User: What surface does this minibinder cover on its target, a CMP/dCMP-type deaminase domain-containing protein from Oceanobacillus zhaokaii?

Target: MYTNAIRHTQEQLQTDDLSGYIMYASGEPCPMCLTAMYFAGIEKVYYCASVDAAAEVGLGEPKMIYEDLQITKAERSLSMVQMPLNEGQENPMKLWKERS

Starting binder: HNFNGAIPEREGEEIVREIRRLLRRDLGEEAARARINFALDERDNVEVSVVFRVGGRRIIFLMKAPRDHPDLVAAESAQARALVRMVQELLRQ

The two are predicted to dock like this:
């Protein structure tokens, strides 16, 4: 994963915003690195080795996660369950709405 | 150079020297002024980022290799060569 390298680059450039940069990665970014690139404003990434190639040499977690993201939440290996608020409970999203 | 504890200083300096030499040879002096950063990930891979400009474009290379690779300098340099070739091909278009 490239997450620490991205963080150090942002620190060296003294900005969290990497928009306008084109990224070239030796391997296909894993989902965690992809998220970091999204938040940094990266819009273009070229890569050499695919997650399929990585899986062939025992580095299969990124491929599995990408596949999981393409199916419905209920079928994923990571169980995520919504427990909706009851009427009368304080809504945590209200705090965020009031800040904007 | 700060290698963030990711790699012995001698190897890190050699990787920097080889990457800069490649950038200068194939992409020019502006690219050779690249900023090069090292990090160690949670799986003990040495991550390298290379930030530079060429042909009016802003570019970041990302590469990594296991810290215990028997020739880490060669492994990182080979990845840098592949990425330089991709940049050259895209710039010709």

Model: It covers the target's N-terminal helix and a neighboring strand, which pairs with the binder's third strand. The binder's first two strands face that helix, while its third helix rests against the target's sheet. All structures and binding changes here are computational predictions, not observations. Each mutant is compared with the parent sequence, the best design up to that point.

User: Binder L62, on the third strand, packs against target Y2, I6, M23 and A25. Is the L62W mutant worth pursuing for binding?

Model: No, it is predicted to bind worse. Tryptophan keeps the strand pairing and reaches target A5, P29, C33 and M37, but leaves Y2 and I6. Binder E47 and K64 also lose target Y2, suggesting that the bulky ring disrupts the fit at the target's N-terminus.

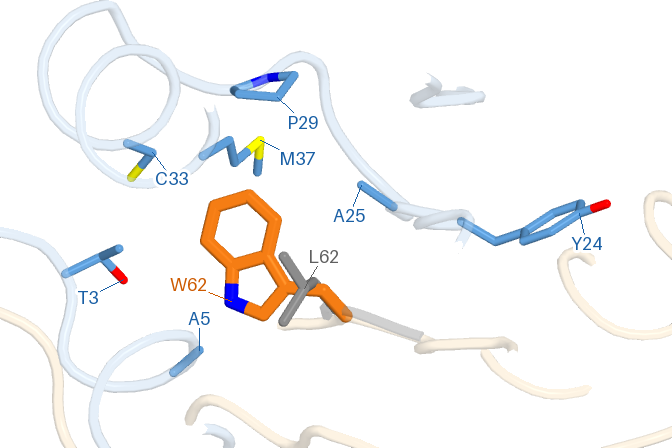
L62W near target A5, A25, P29, C33 and M37, with the old side chain gray, the new one orange and target residues blue. Only one of the repeated predictions is pictured each time, with dashes for its possible hydrogen bonds; the text goes by what most predictions agree on, which may be fewer bonds.

User: Binder L90, on the third helix, touches target Y24 and Y46. Is L90F likely to strengthen binding?

Model: No, it is predicted to be neutral. Phenylalanine keeps target Y46 and trades Y24 for I22, perhaps an even exchange of hydrophobic contacts.

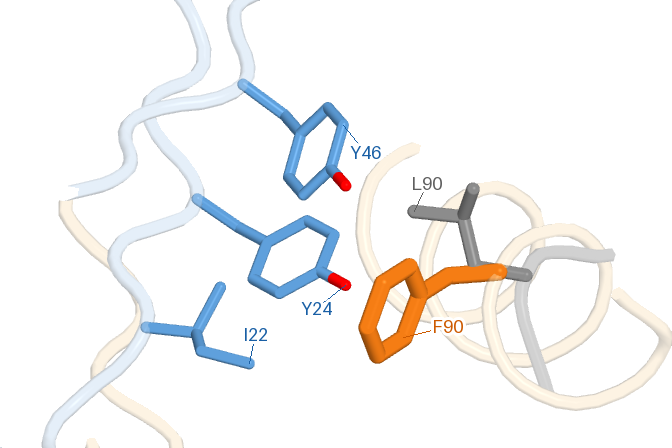
L90F beside target I22, Y24 and Y46.

User: If that leucine beside the two tyrosines became asparagine instead, L90N, would binding suffer?

Model: No, predicted binding actually improves, and L90N enters the parent sequence. Asparagine hydrogen-bonds to target Y24 and still touches Y46, while binder M86 gains target C48. A compact side chain may sit better by these tyrosines, though the new hydrogen bond need not be the cause.

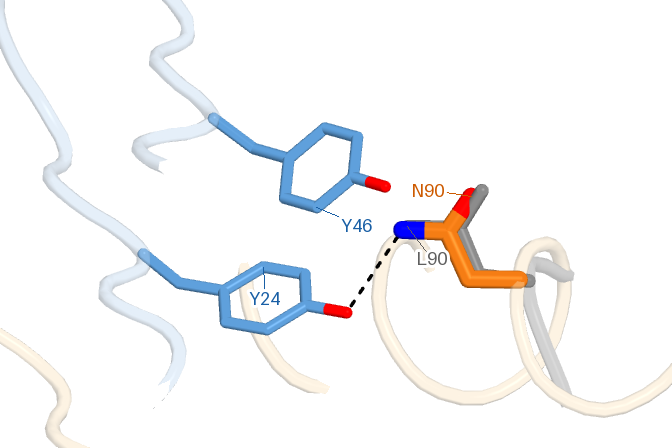
L90N beside target Y24 and Y46.

User: Binder I19, in the first helix, has no lasting contact with the target. Is I19L worth pursuing?

Model: Not for binding, which is computed to be about the same. Leucine makes no steady contact either, as seems reasonable for a conservative swap away from the interface.

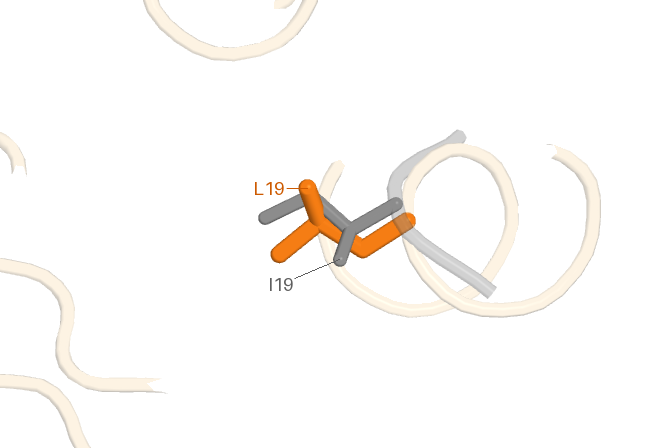
I19L, with no target residue near enough to be drawn.

User: Binder N37, on the first strand, touches target Q12 and hydrogen-bonds to it. Is N37D likely to strengthen binding?

Model: No, the prediction is little change. Aspartate stays against target Q12 without the hydrogen bond, and binder V51 loses target T9. Neither interaction seems decisive.

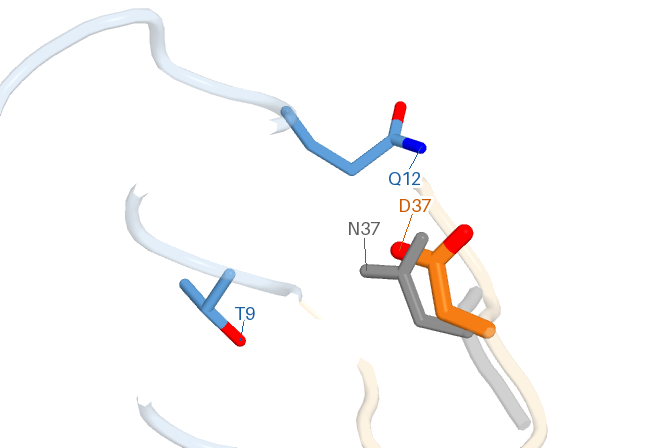
N37D near target T9 and Q12.

User: Binder K64, on the third strand, lies against target Y2. With K64V, would binding suffer?

Model: No, it is expected to improve, so K64V joins L90N in the parent sequence. Valine touches both target M1 and Y2. Binder E47 takes over contact with target M1 from binder E42 and gains a hydrogen bond to the target's N4 backbone, while binder N37 reaches target H8. A short, strand-favoring hydrophobic residue may seat the target's N-terminus better than flexible, charged lysine.

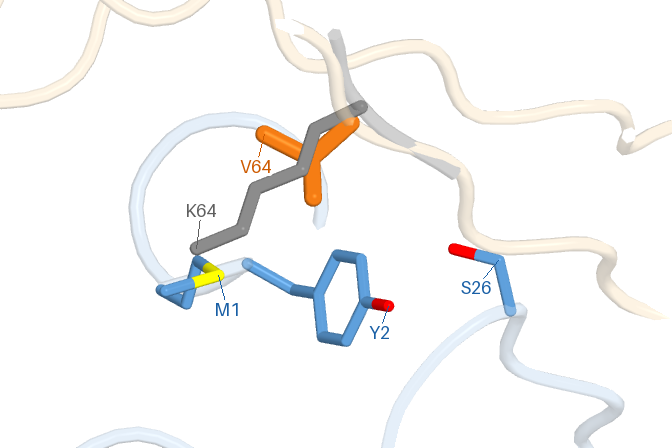
K64V near target M1, Y2 and S26.

User: Binder N90 now hydrogen-bonds to target Y24 and touches Y46. Is the N90I mutant worth pursuing?

Model: Not for binding; the prediction is essentially unchanged, and N90 stays. Isoleucine retains only target Y46, which suggests the hydrogen bond is dispensable.

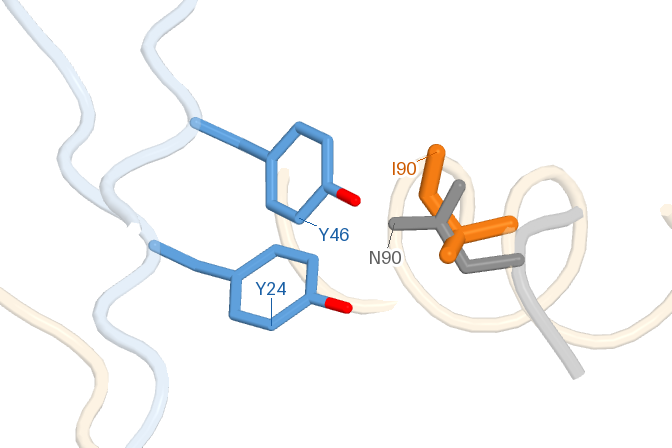
N90I beside target Y24 and Y46.

User: Binder F38, on the first strand, only grazes target H8. Is F38N likely to strengthen binding?

Model: No, it is predicted to weaken it. Asparagine has no stable target contact. Binder V51 gains target L13, but binder A39 loses target N4 and binder S49 loses its hydrogen bond to target T9. The phenylalanine may support the binder's own fold and so position its neighbors.

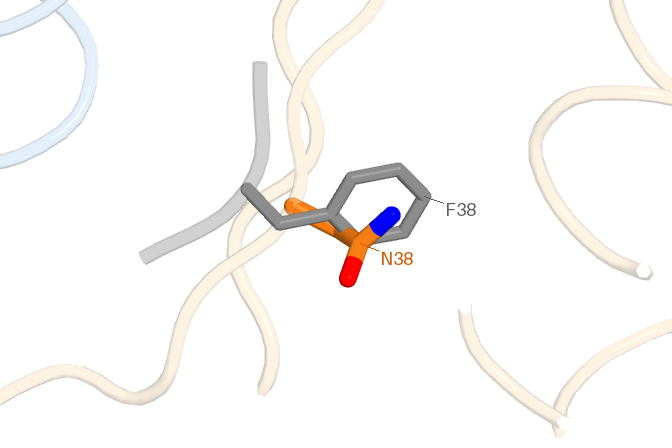
F38N, with no target residue close enough to appear.

User: Binder A82, on the third helix, just brushes target C48. If A82V were made, would binding suffer?

Model: No, modelled binding holds steady. Valine packs against target C48 while binder M86 loses that contact, so one apparently replaces the other.

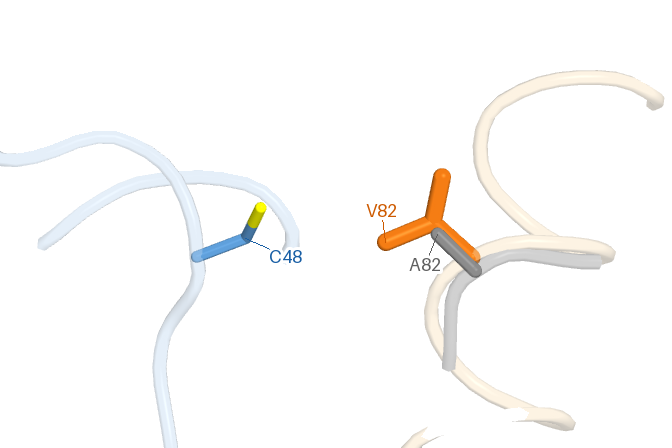
A82V beside target C48.

User: Binder V87, on the same helix, rests on target Y24. Is V87W worth pursuing?

Model: Not for predicted binding, which stays level. Tryptophan still touches just target Y24, while binder E47 loses target M1 and binder L62 loses target M23. The extra bulk seems tolerated but finds no new partner.

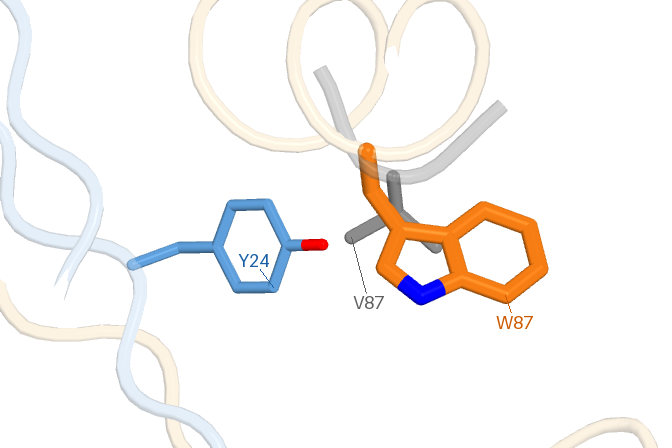
V87W beside target Y24.

User: Binder S49, on the second strand, hydrogen-bonds to target T9. Is S49R likely to strengthen binding?

Model: No, weaker binding is expected. Arginine hydrogen-bonds to target T9 and Q12 and packs along A5, H8 and T9. However, binder A39, L40 and E47 all lose their interactions with target N4. The long side chain may nudge the target helix away, costing more than it adds.

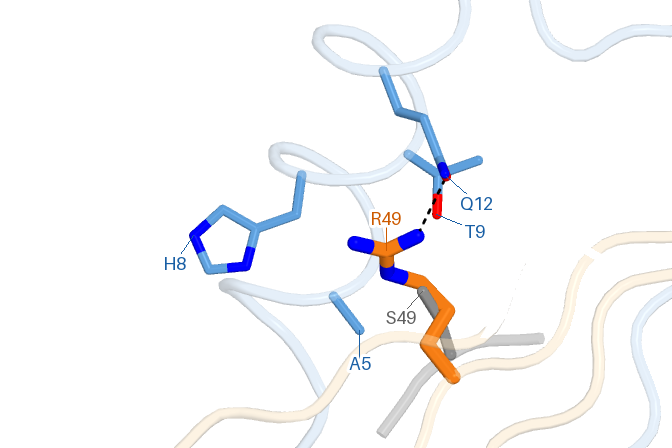
S49R near target A5, H8, T9 and Q12.

User: Back at binder N90, with its hydrogen bond to target Y24 and contact with Y46, would binding suffer from N90V?

Model: No, it is predicted to hold, and the parent sequence keeps N90. Valine touches both tyrosines without a hydrogen bond. Since valine and isoleucine both match asparagine, the contacts do not explain the earlier gain over leucine.

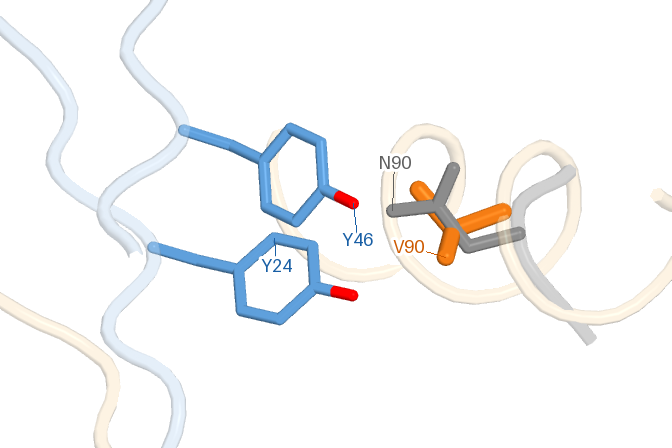
N90V beside target Y24 and Y46.

User: Binder L83, on the third helix, sits against target Y24 and A25. Is the L83N mutant worth pursuing?

Model: Not for binding; computed affinity is similar. Asparagine keeps both contacts and adds hydrogen bonds to the target backbone at Y24 and S26. These may only repay the cost of stripping water from its amide.

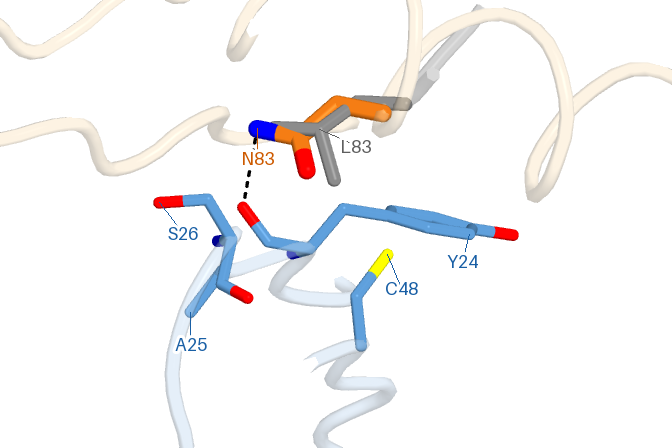
L83N near target Y24, A25, S26 and C48.

User: Binder M86, also on that helix, spans target Y24, Y46, Y47 and C48. Is M86L likely to strengthen binding?

Model: No, it is modelled as neutral. Leucine touches only target Y24, so methionine's longer reach apparently contributes little.

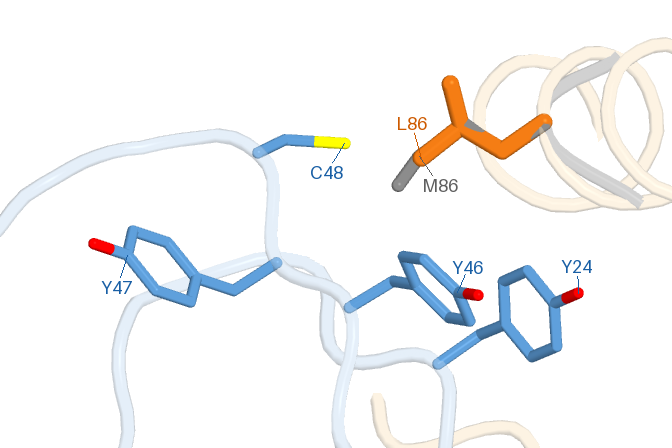
M86L near target Y24, Y46, Y47 and C48.

User: Binder L62 still nestles among target Y2, I6, M23 and A25. If L62E were made, would binding suffer?

Model: Yes, predicted binding suffers. The backbone pairing survives, but glutamate touches only target A5 and A25, and binder S49 loses its bond to target T9. A charge probably suits this hydrophobic patch poorly, and glutamate, like tryptophan, gives up target Y2 and I6.

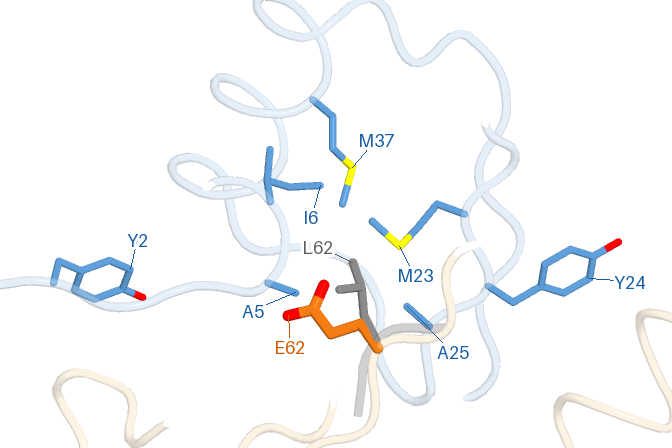
L62E among target Y2, A5, I6, M23 and A25.

User: Binder D41, on the first strand, makes only glancing contact with target M1 and N4. Is D41T worth pursuing?

Model: No, it is computed to bind worse. Threonine skims target N4, while binder L40 loses its backbone hydrogen bond to that residue and binder E47's packing shifts from target M1 to A5. Aspartate may help hold the local backbone in shape.

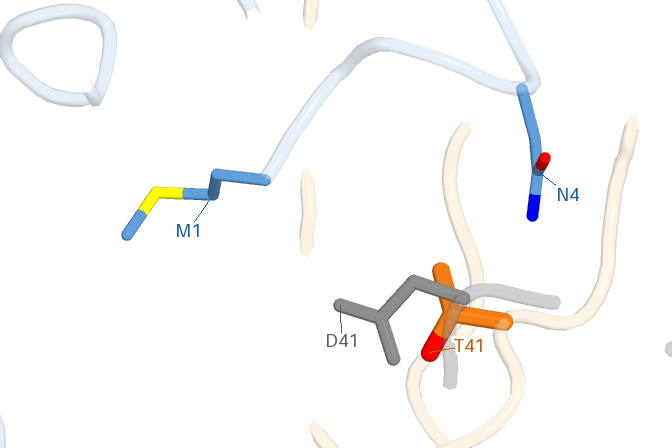
D41T near target M1 and N4.

User: Binder E47, on the second strand, touches target M1 and Y2 and hydrogen-bonds to the backbone of N4 and A5. Is E47M likely to strengthen binding?

Model: No, the prediction is weaker binding. Methionine lies against target Y2, N4 and A5 but makes neither hydrogen bond, and binder L62 loses target I6. Backbone NH groups at the start of a helix need acceptors, so the carboxylate plausibly caps the target helix in a way methionine cannot.

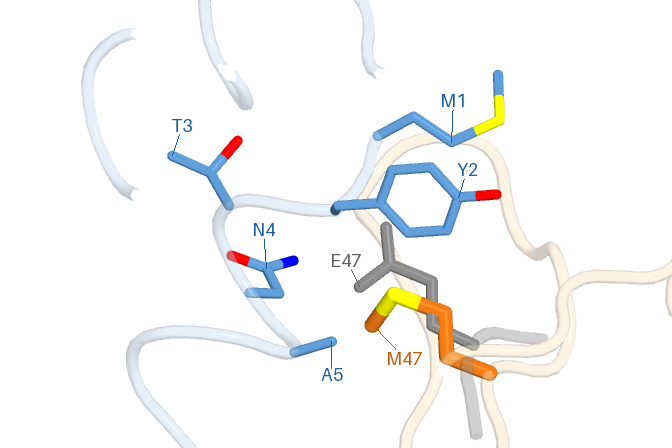
E47M near target M1, Y2, N4 and A5.

User: Would binding suffer if L62K put a lysine where the binder's leucine meets target Y2, I6, M23 and A25?

Model: Yes, it is expected to suffer. Lysine preserves the strand pairing and touches target Y2, A5 and A25, but loses I6 and M23. All three replacements lose target I6, suggesting that leucine's shape matters along with its hydrophobicity.

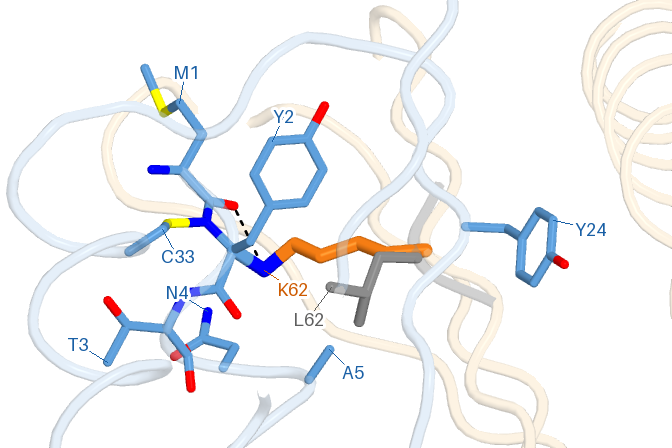
L62K near target Y2, A5, Y24 and C33.

User: Binder A39, on the first strand, rests against target N4. Is the A39K mutant worth pursuing?

Model: No, its modelled binding is worse. Lysine still touches target N4, but binder E47 loses target M1 and its bond to the N4 backbone, and binder S49 loses its bond to target T9. As with S49R, a long, positive side chain may unsettle the fit against the helix.

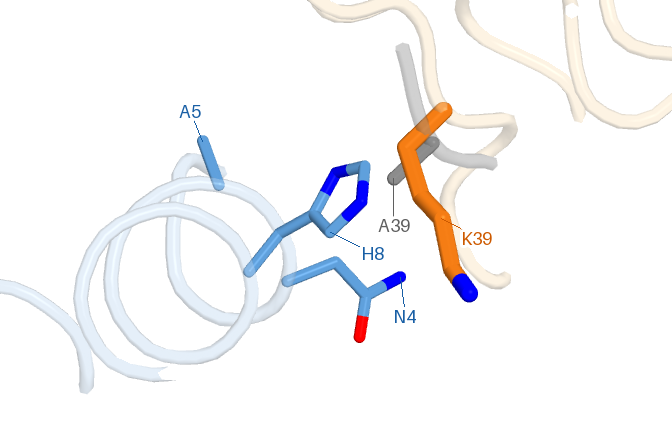
A39K near target N4, A5 and H8.

User: Which design comes out best overall?

Model: The one carrying L90N and K64V. It is predicted to bind far better than the starting design, and its interface is modelled with confidence.

Final binder: HNFNGAIPEREGEEIVREIRRLLRRDLGEEAARARINFALDERDNVEVSVVFRVGGRRIIFLMVAPRDHPDLVAAESAQARALVRMVQENLRQ

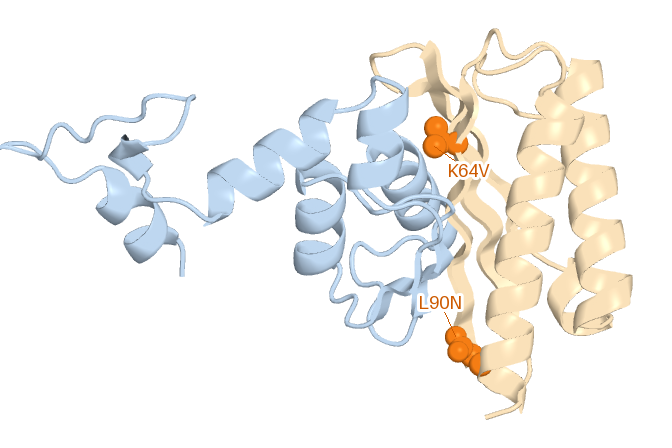
The whole final complex, with the target pale blue, the binder pale orange and the side chains changed by K64V and L90N as orange spheres.

User: What does this target want from a binder?

Model: The predictions favor a binder strand, here residues 58 to 62, whose backbone pairs with target I22, Y24 and S26. Pairing alone seems insufficient, since it persists in the poorer mutants at binder position 62. Leucine is preferred there, against target Y2, I6, M23 and A25, over a large ring or either charge. At binder position 64, compact, hydrophobic valine is favored over lysine for covering target M1 and Y2.

Along the target's first helix, the predictions favor a carboxylate at binder position 47 to accept backbone hydrogen bonds, with small residues such as A39 and S49 nearby. Long, positive side chains at those two positions are best avoided. Binder F38 and D41 are worth keeping although they hardly meet the target, perhaps because they position residues that do.

The binder's third helix, over target Y24 and Y46, is more forgiving. Position 90 favors asparagine over the original leucine, with valine or isoleucine serving about as well as asparagine. The mutations at binder positions 82, 83, 86 and 87 leave predicted affinity about the same, so an extra contact there is not in itself a reason to expect tighter binding.